Fitting a Two-Helix Minibinder to a Response Regulator Domain

The surface covered by this binder is a patch where two helices of the target meet nearby loops, with greasy side chains at its center and acidic ones close by. The target is a response regulatory domain-containing protein, from a family best known as signaling switches in bacteria. The binder is a 69-residue minibinder that lays two helices across the patch. Every structure and every binding effect described here was computed from models, and none was measured.

Target sequence: MSPTLPGNTGLPCRLILVVEDEPTIREFLCEILEDEGFATQGVPTADEALVFIDRHPEQVRLLLTDITMPGTLNGAGLANRVRERWPAMPVLVMSGYETPQSSGIRYPVSFIRKPWTIGQILDSVGDALKPEGGRLQ
Starting binder sequence: NDAGLSPKQKKKRKAKRKRFRRLKRQFAGMIAEVTEQIKHASGGERAALTQQFYQWKIIYDYKAMVLAQ

Backbone model:
């Protein structure tokens, strides 16, 4: 990934936004995704994620968020807001025990069960970014 | 096997061993803490701690595998 000036949307490389409050996990997720050639940006809260997406919506190709995070907005709330405002943005949710029905998420999103493996993360991201089967970007 | 290694290869192996020691130290504390907590937990708390333990182990195993290359 080549960092560019803010507002430059001419580059084909867009980033995966990683939302995770635990810094070791956040840094690791960015590491494994970048090792696969994806550009990433990590943020520790849902509020920071919304600020980032609101400023750079065309630069975010996928949201990867933990469902449980401290604060008034959690990952389910983040997923709902993102799907409402940016319906083309794929959302992956990392969840320990929440099901799609128990999560409070009102839109179709993909769930990654914790504890996740590197393969599960990479497969889920790859599937979410595929144009086949109605997952157009 | 040191007998077949150049000075450059010996230095690389030593640096790799040092990286393994740092990685082990980083994760040993986190894994030991959650392992101790699991011993005294039950129900949903134990399940959450068990998830955390395996998440740390998965991350450690991956980082160790990369370093071994």
């Amino acid at each position: 990934m080549s960092p560019t000036l803010p507002g430059n949307t001419g580059l084909p490389c867009r980033l995966i936004l990683v939302v995770e409050d635990e810094p070791t996990i956040r840094e690791f997720l960015c590491e494994i995704l970048e090792d696969e050639g994806f550009a990433t940006q990590g943020v520790p809260t849902a509020d920071e994620a919304l600020v980032f997406i609101d400023r750079h919506p065309e630069q975010v190709r996928l949201l990867l968020t933990d469902i449980t995070m401290p604060g008034t907005l959690n990952g389910a709330g983040l997923a709902n807001r993102v799907r409402e405002r940016w319906p083309a943005m794929p959302v992956l949710v990392m969840s320990g025990y929440e099901t799609p029905q128990s999560s409070g998420i009102r839109y179709p999103v993909s769930f990654i069960r914790k504890p996740w493996t590197i393969g599960q993360i990479l497969d889920s991201v790859g599937d979410a970014l595929k144009p086949e089967g109605g997952r157009l970007q | 096997n040191d007998a077949g290694l150049s000075p450059k290869q010996k230095k690389k192996r030593k640096a790799k061993r040092k990286r393994f020691r740092r990685l082990k130290r980083q994760f040993a504390g986190m894994i030991a803490e959650v392992t101790e907590q699991i011993k005294h937990a039950s129900g949903g708390e134990r399940a959450a701690l068990t998830q955390q333990f395996y998440q740390w182990k998965i991350i450690y195993d991956y980082k160790a595998m990369v370093l071994a290359q």

In the starting model, the binder's second helix did most of the work. Its Ile59 and Tyr62 lay against the target's Phe28, and Tyr62 also reached the target's Ile32 and Ile118. Ile58 touched the target's Thr117, while Tyr54 and Gln55 met Pro115, and Gln55 also contacted Trp116 and hydrogen-bonded to its backbone. Trp56 covered Glu22, Thr24 and Ile25. At the edges, the backbone of Ala47 hydrogen-bonded to Tyr97, Gln51 rested on Lys114, and Lys63 touched Phe28 and formed a salt bridge with Glu31. Each candidate below changed one or two binder residues in the best design so far, called the template.

The first candidate put aspartate in place of Ile59 and glutamate in place of Tyr62. The pair was expected to weaken binding greatly, so the template stayed as it was. Ile59 had touched the target's Phe28, and Tyr62 had covered Phe28, Ile32 and Ile118; the model could not place either new side chain with confidence. An acidic group at position 59 probably suits the greasy Phe28 poorly, though the pair cannot show which replacement mattered more.

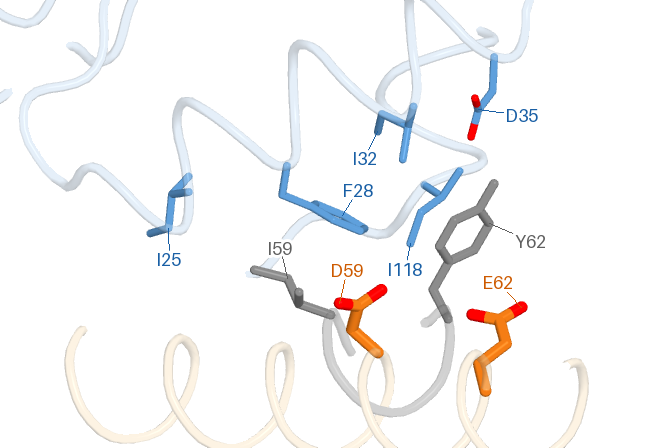
Aspartate in place of Ile59 and glutamate in place of Tyr62, laid onto the earlier design's pose, with old side chains gray, new ones orange, and the target's Ile25, Phe28, Ile32, Asp35 and Ile118 blue. The close-ups each come from a single predicted structure, whose polar contacts are dashed; the text goes by what most predictions agree on, which may be fewer bonds.

The next candidate carried valine in place of Ile58. Once this replacement was made, the predicted interaction with the target was severely undermined, and the template was kept. Ile58 had rested on the target's Thr117; Val58 made only slight contact with Trp116 and Ile118. Valine is smaller than isoleucine, so it may have filled the space beside this loop less well.

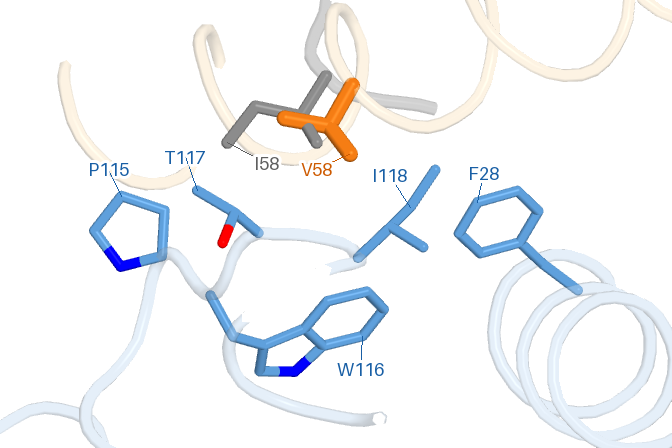
Valine in place of Ile58, near the target's Phe28, Pro115, Trp116, Thr117 and Ile118.

Another candidate combined leucine in place of Gln51 with valine in place of Gln55. Predicted binding outlook: likely negative, by a wide margin, leaving the template unchanged. Leu51 actually touched more of the target than Gln51 had, adding Gly96 and Pro115 to Lys114. Val55 met Ile25 and Trp116 but lost Pro115 and the hydrogen bond to the Trp116 backbone, which valine's side chain cannot make. That loss may have outweighed the added contact, but the two replacements were not separated. Nearby, Ile58 moved from Thr117 to Trp116, and Lys63 left Phe28.

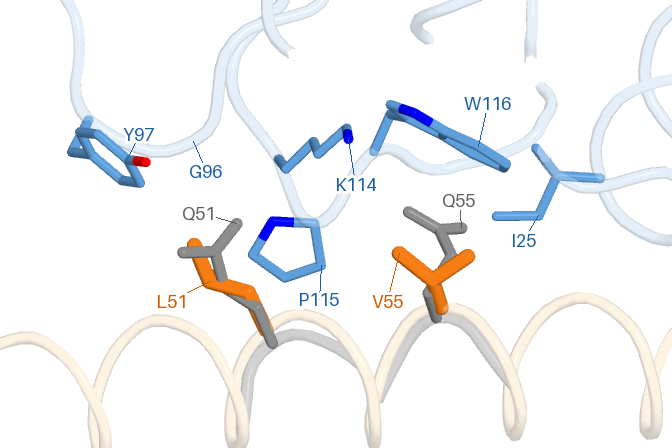
Leucine in place of Gln51 and valine in place of Gln55, near the target's Ile25, Gly96, Tyr97, Lys114, Pro115 and Trp116.

A further candidate placed threonine at Ile58 and tyrosine at Lys63. Together they were expected to weaken binding, by a clear but less extreme amount, and neither was carried forward. Thr58 only grazed the target's Trp116, Thr117 and Ile118. Tyr63 kept the contact with Phe28 but gave up the salt bridge that Lys63 had made with Glu31, and Trp56 let go of Glu22 and Thr24. Losing that charge pairing is one plausible cause among several.

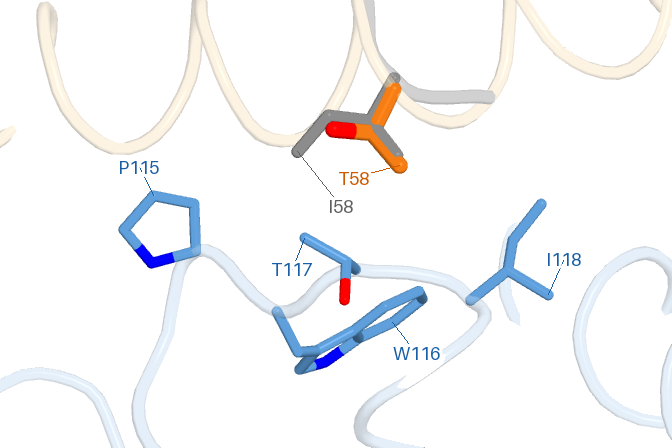
Threonine in place of Ile58, near the target's Pro115, Trp116, Thr117 and Ile118.

Next came valine in place of Ile59 with phenylalanine in place of Tyr62. Once both were made, the predicted interaction with the target was heavily undermined, so the template stood. These are mild replacements: valine is a little smaller than isoleucine, and phenylalanine is tyrosine without its hydroxyl. The model gave neither new side chain a dependable position, so the contacts do not explain the size of the drop.

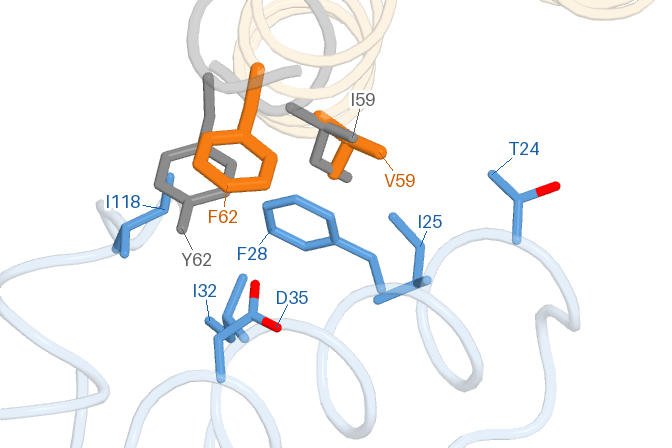
Valine in place of Ile59 and phenylalanine in place of Tyr62, near the target's Thr24, Ile25, Phe28, Ile32, Asp35 and Ile118.

Another candidate changed position 59 alone, with arginine in place of Ile59. Predicted binding outlook: likely negative, and strongly so; the template was retained. Ile59 had rested on the target's Phe28, while Arg59 could not be placed reliably. A long, charged side chain is probably a poor partner for that aromatic ring. Because nothing else changed, the predicted loss belongs to this replacement.

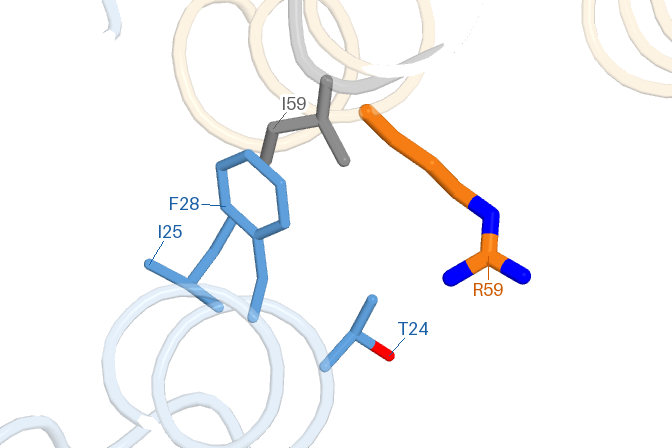
Arginine in place of Ile59, near the target's Thr24, Ile25 and Phe28.

The following candidate paired arginine in place of Ala47 with phenylalanine in place of Ile59. The combination was expected to weaken binding greatly, and the template did not change. Phe59 touched Ile25, Phe28, Trp116 and Ile118, more of the target than Ile59 had. Arg47, however, held no lasting contact, whereas Ala47 had touched Tyr97 and bonded to it through its backbone. Tyr54 and Ile58 also lost their places on Pro115 and Thr117, despite new contacts from Arg22 to Glu27 and Gln26 to Thr24. The larger side chains may have disturbed the fit, but the pair leaves the blame shared.

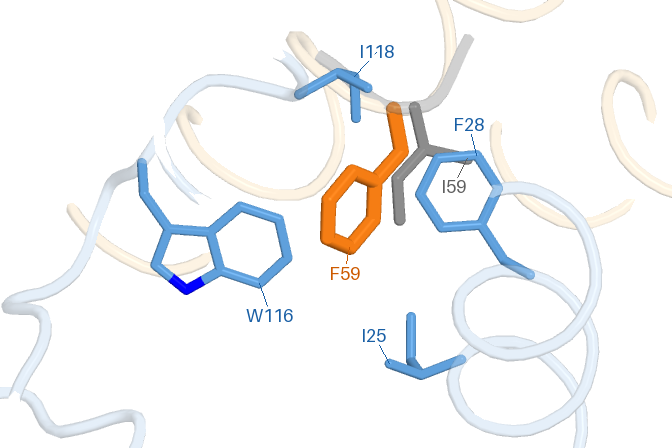
Phenylalanine in place of Ile59, near the target's Ile25, Phe28, Trp116 and Ile118.

Leucine in place of Gln51 was then tried beside arginine in place of Tyr62. Once these were made, the predicted interaction with the target was badly undermined, and the template remained. Gln51 had rested on the target's Lys114, and Tyr62 on Phe28, Ile32 and Ile118. Neither new side chain settled into a trustworthy position, so the contacts offer no clear reason.

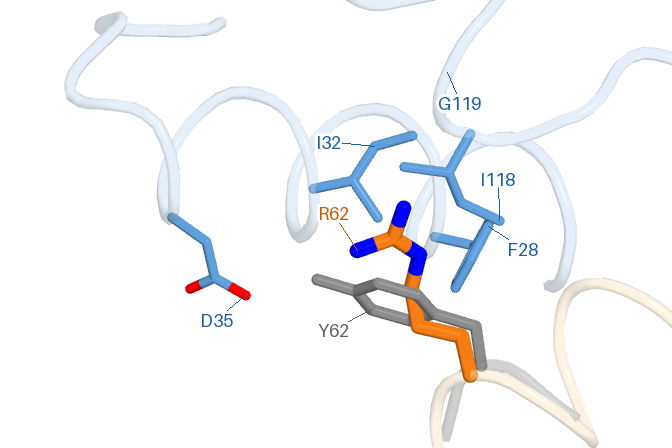
Arginine in place of Tyr62, laid onto the earlier design's pose, near the target's Phe28, Ile32, Asp35, Ile118 and Gly119.

The next candidate placed aspartate at both Tyr54 and Tyr62. Predicted binding outlook: likely positive, by a plain margin, and both replacements entered the template. Asp54 lost Tyr54's contact with Pro115, and Asp62 kept only Ile118 of the three residues Tyr62 had touched. But the whole binder shifted: Lys16 on its first helix now formed a salt bridge with the target's Asp35, and Arg19 met Glu31, while Trp56 left Glu22, Thr24 and Ile25. The new pairing of opposite charges may explain the gain, which cannot be assigned to either aspartate alone.

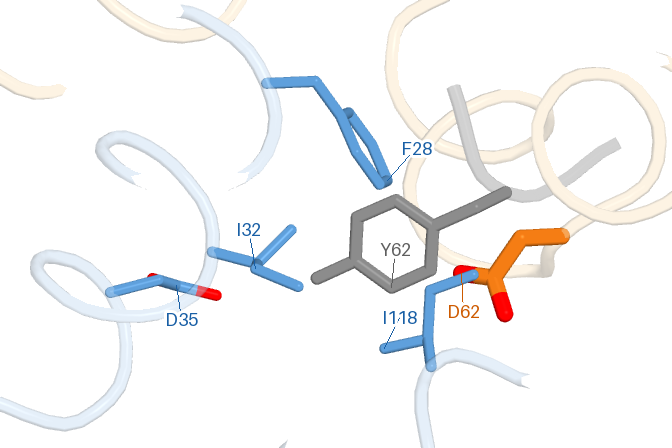
Aspartate in place of Tyr62, near the target's Phe28, Ile32, Asp35 and Ile118.

On this new template, leucine was tried in place of Lys57. The replacement was expected to weaken binding greatly, and it was not kept. Position 57 had no steady contact with the target before or after. Trp56 regained Ile25, while Leu23 lost Phe28. These small changes hardly account for so large a predicted drop, and its cause remains open.

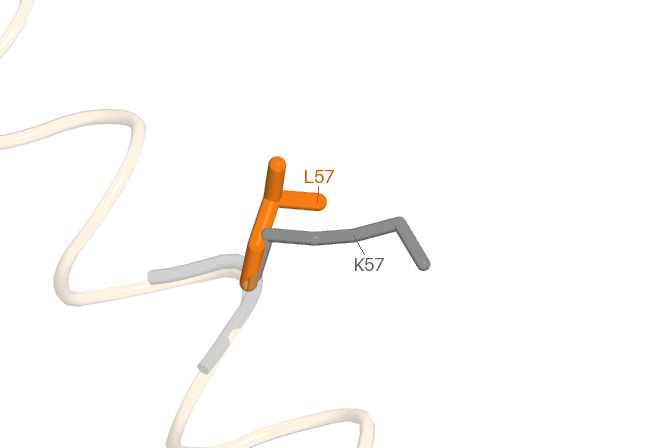
Leucine in place of Lys57, with no target residue close enough to be drawn.

Another candidate had aspartate in place of Glu33, on the first helix. Once it was made, the predicted interaction with the target was preserved about as in the template, which stayed the same. Neither side chain held a steady contact with the target, although Gln26 gained a hydrogen bond to Thr24. Both residues are acidic, so little changed in character.

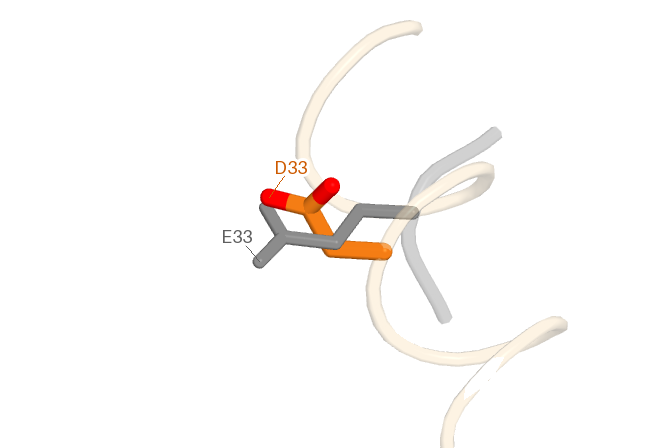
Aspartate in place of Glu33, with no target residue close enough to be drawn.

Two first-helix replacements followed: glutamate in place of Arg22 and leucine in place of Gln26. Predicted binding outlook: likely negative, by a large margin, so the template was unchanged. Arg22 had formed a salt bridge with the target's Glu27, and Glu22 had no steady contact. Leu26 still touched Thr24, as Gln26 had, and Trp56 gained Ile25. Setting an acid near an acid is a likely cause, though the pair does not prove it.

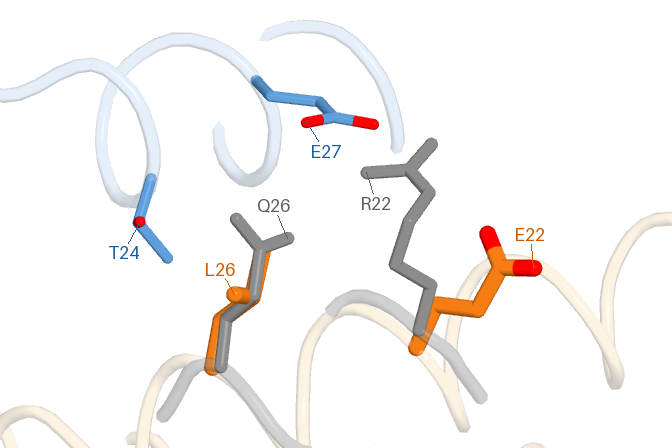
Glutamate in place of Arg22 and leucine in place of Gln26, near the target's Thr24 and Glu27.

The next candidate joined methionine in place of Gln51 with tyrosine in place of Trp56. The pair was expected to improve binding plainly, and both replacements joined the template. Gln51 had lacked steady contact in this pose; Met51 rested on the target's Gly96, Tyr97 and Lys114. Tyr56 lay firmly against Ile25, which Trp56 had only grazed. Both sites gained contact, which may explain the result, but their shares are unknown.

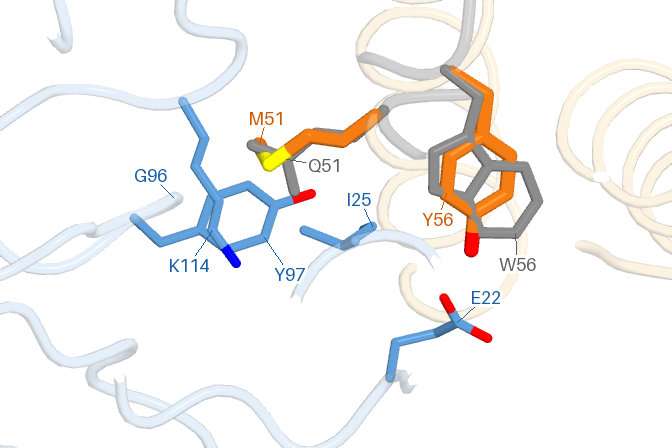
Methionine in place of Gln51 and tyrosine in place of Trp56, near the target's Glu22, Ile25, Gly96, Tyr97 and Lys114.

Serine in place of Ala48 was tried next. Once it was made, the predicted interaction with the target was preserved at about the template's level, and the template kept its alanine. Both side chains only brushed the target's Tyr97. Serine is nearly as small as alanine, which may be why so little changed.

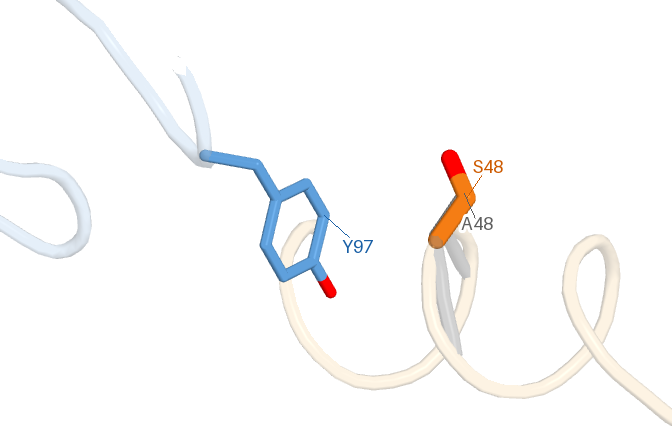
Serine in place of Ala48, near the target's Tyr97.

A further candidate set isoleucine in place of Met30 and glutamine in place of Asp54. Predicted binding outlook: likely negative, by a wide margin, and the template held. Ile30 kept Met30's contact with Thr24 but lost Glu22, while Gln54 still rested on Pro115, as Asp54 did by then. The pose shifted, breaking the salt bridges from Lys16 to Asp35 and from Arg19 to Glu31. Losing those charge pairs may outweigh the new contacts, including a hydrogen bond from Tyr56 to Glu22.

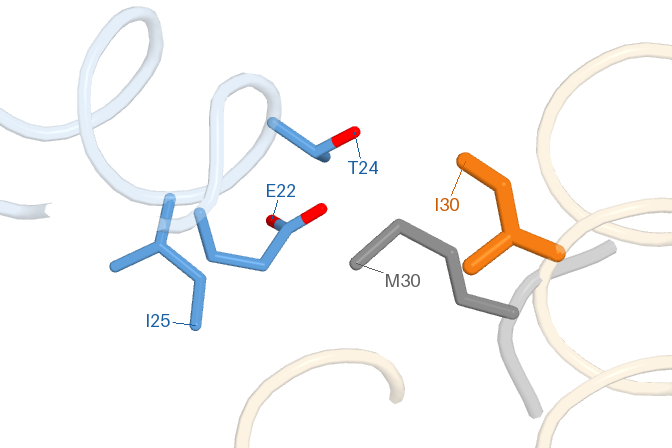
Isoleucine in place of Met30, near the target's Glu22, Thr24 and Ile25.

Next, valine in place of Met30 was combined with phenylalanine in place of Gln55. The two were expected to weaken binding greatly, and neither was adopted. Val30 only skimmed Glu22 and Thr24. Phe55 spread over Ile25, Lys114, Pro115 and Trp116, yet it could not form the hydrogen bonds that Gln55 had made to Trp116, including one to its backbone. Their loss may have mattered, as may the weaker contact at position 30.

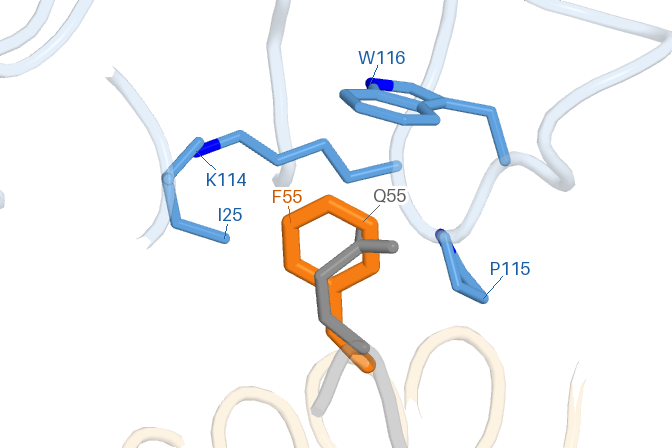
Phenylalanine in place of Gln55, near the target's Ile25, Lys114, Pro115 and Trp116.

The following candidate carried isoleucine in place of Lys63. Once this replacement was made, the predicted interaction with the target was plainly strengthened, and Ile63 entered the template. Lys63 no longer had a steady partner in this pose, whereas Ile63 rested on the target's Phe28. A greasy side chain probably suits that ring. Asp62 also gained a hydrogen bond to the Ile118 backbone, while Met65 gave up Phe28.

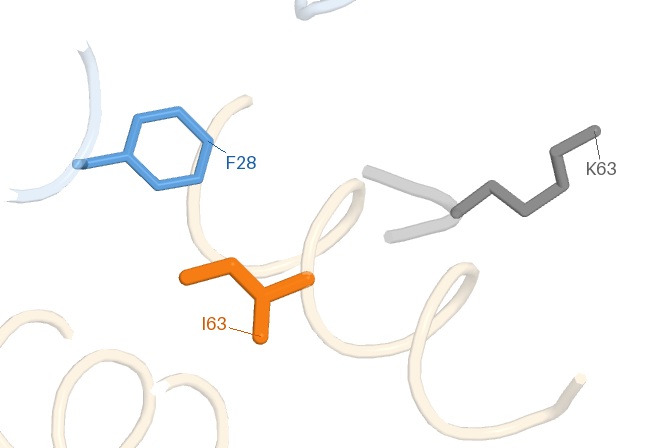
Isoleucine in place of Lys63, with the old binder laid onto the new pose, near the target's Phe28.

Another candidate put aspartate in place of Tyr56. Predicted binding outlook: likely neutral, so the template kept its tyrosine. Tyr56 had rested on the target's Ile25, and Asp56 only grazed it. The lost contact appears to have counted for little, suggesting that this position tolerates change.

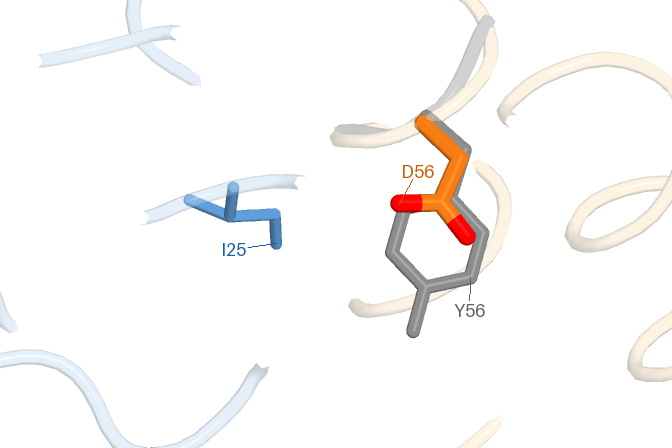
Aspartate in place of Tyr56, near the target's Ile25.

The best design overall was therefore the template holding Met51, Asp54, Tyr56, Asp62 and Ile63, predicted to bind far better than the starting binder.

Final binder sequence: NDAGLSPKQKKKRKAKRKRFRRLKRQFAGMIAEVTEQIKHASGGERAALTMQFDQYKIIYDDIAMVLAQ

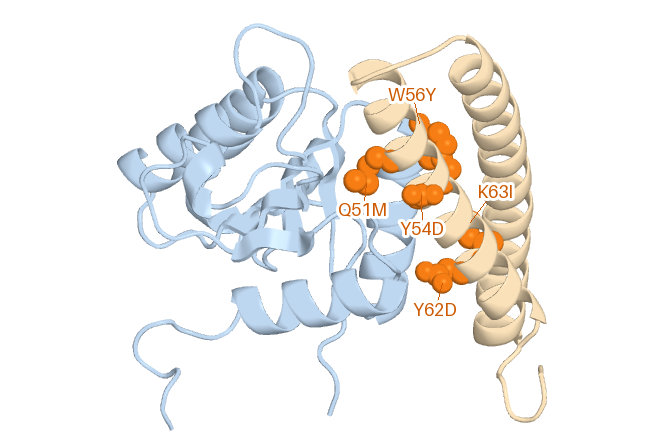
The whole final complex, with the target pale blue, the binder pale orange, and the side chains that differ from the start shown as orange spheres.

Taken together, the predictions favor a binder whose second helix sets greasy side chains on the target's center. Isoleucine is the choice at 59, beside Phe28 and Trp116: arginine failed there alone, and aspartate, valine and phenylalanine failed in pairs. Isoleucine is also favored at 58, by Pro115 and Thr117, and at 63, on Phe28. Position 55 appears to want glutamine, which can bond to Trp116; valine and phenylalanine cannot, though both were tested only in pairs. Methionine looks suitable at 51 and aspartate at 54 and 62, again on evidence from pairs, while leucine at 51 appeared only in losing pairs.

Around that center, the target's Glu27, Glu31 and Asp35 call for basic side chains, supplied by Arg22, Arg19 and Lys16. Acid at 22 is best avoided, with the caution that it was tried only in a pair. Met30 and Ala47 are also safer kept, on similar paired evidence. Positions 33, 48 and 56 seem more forgiving of the changes tried. Lys57 is a warning that a residue without a steady contact can still matter to the prediction, and that added contact alone does not promise a better binder.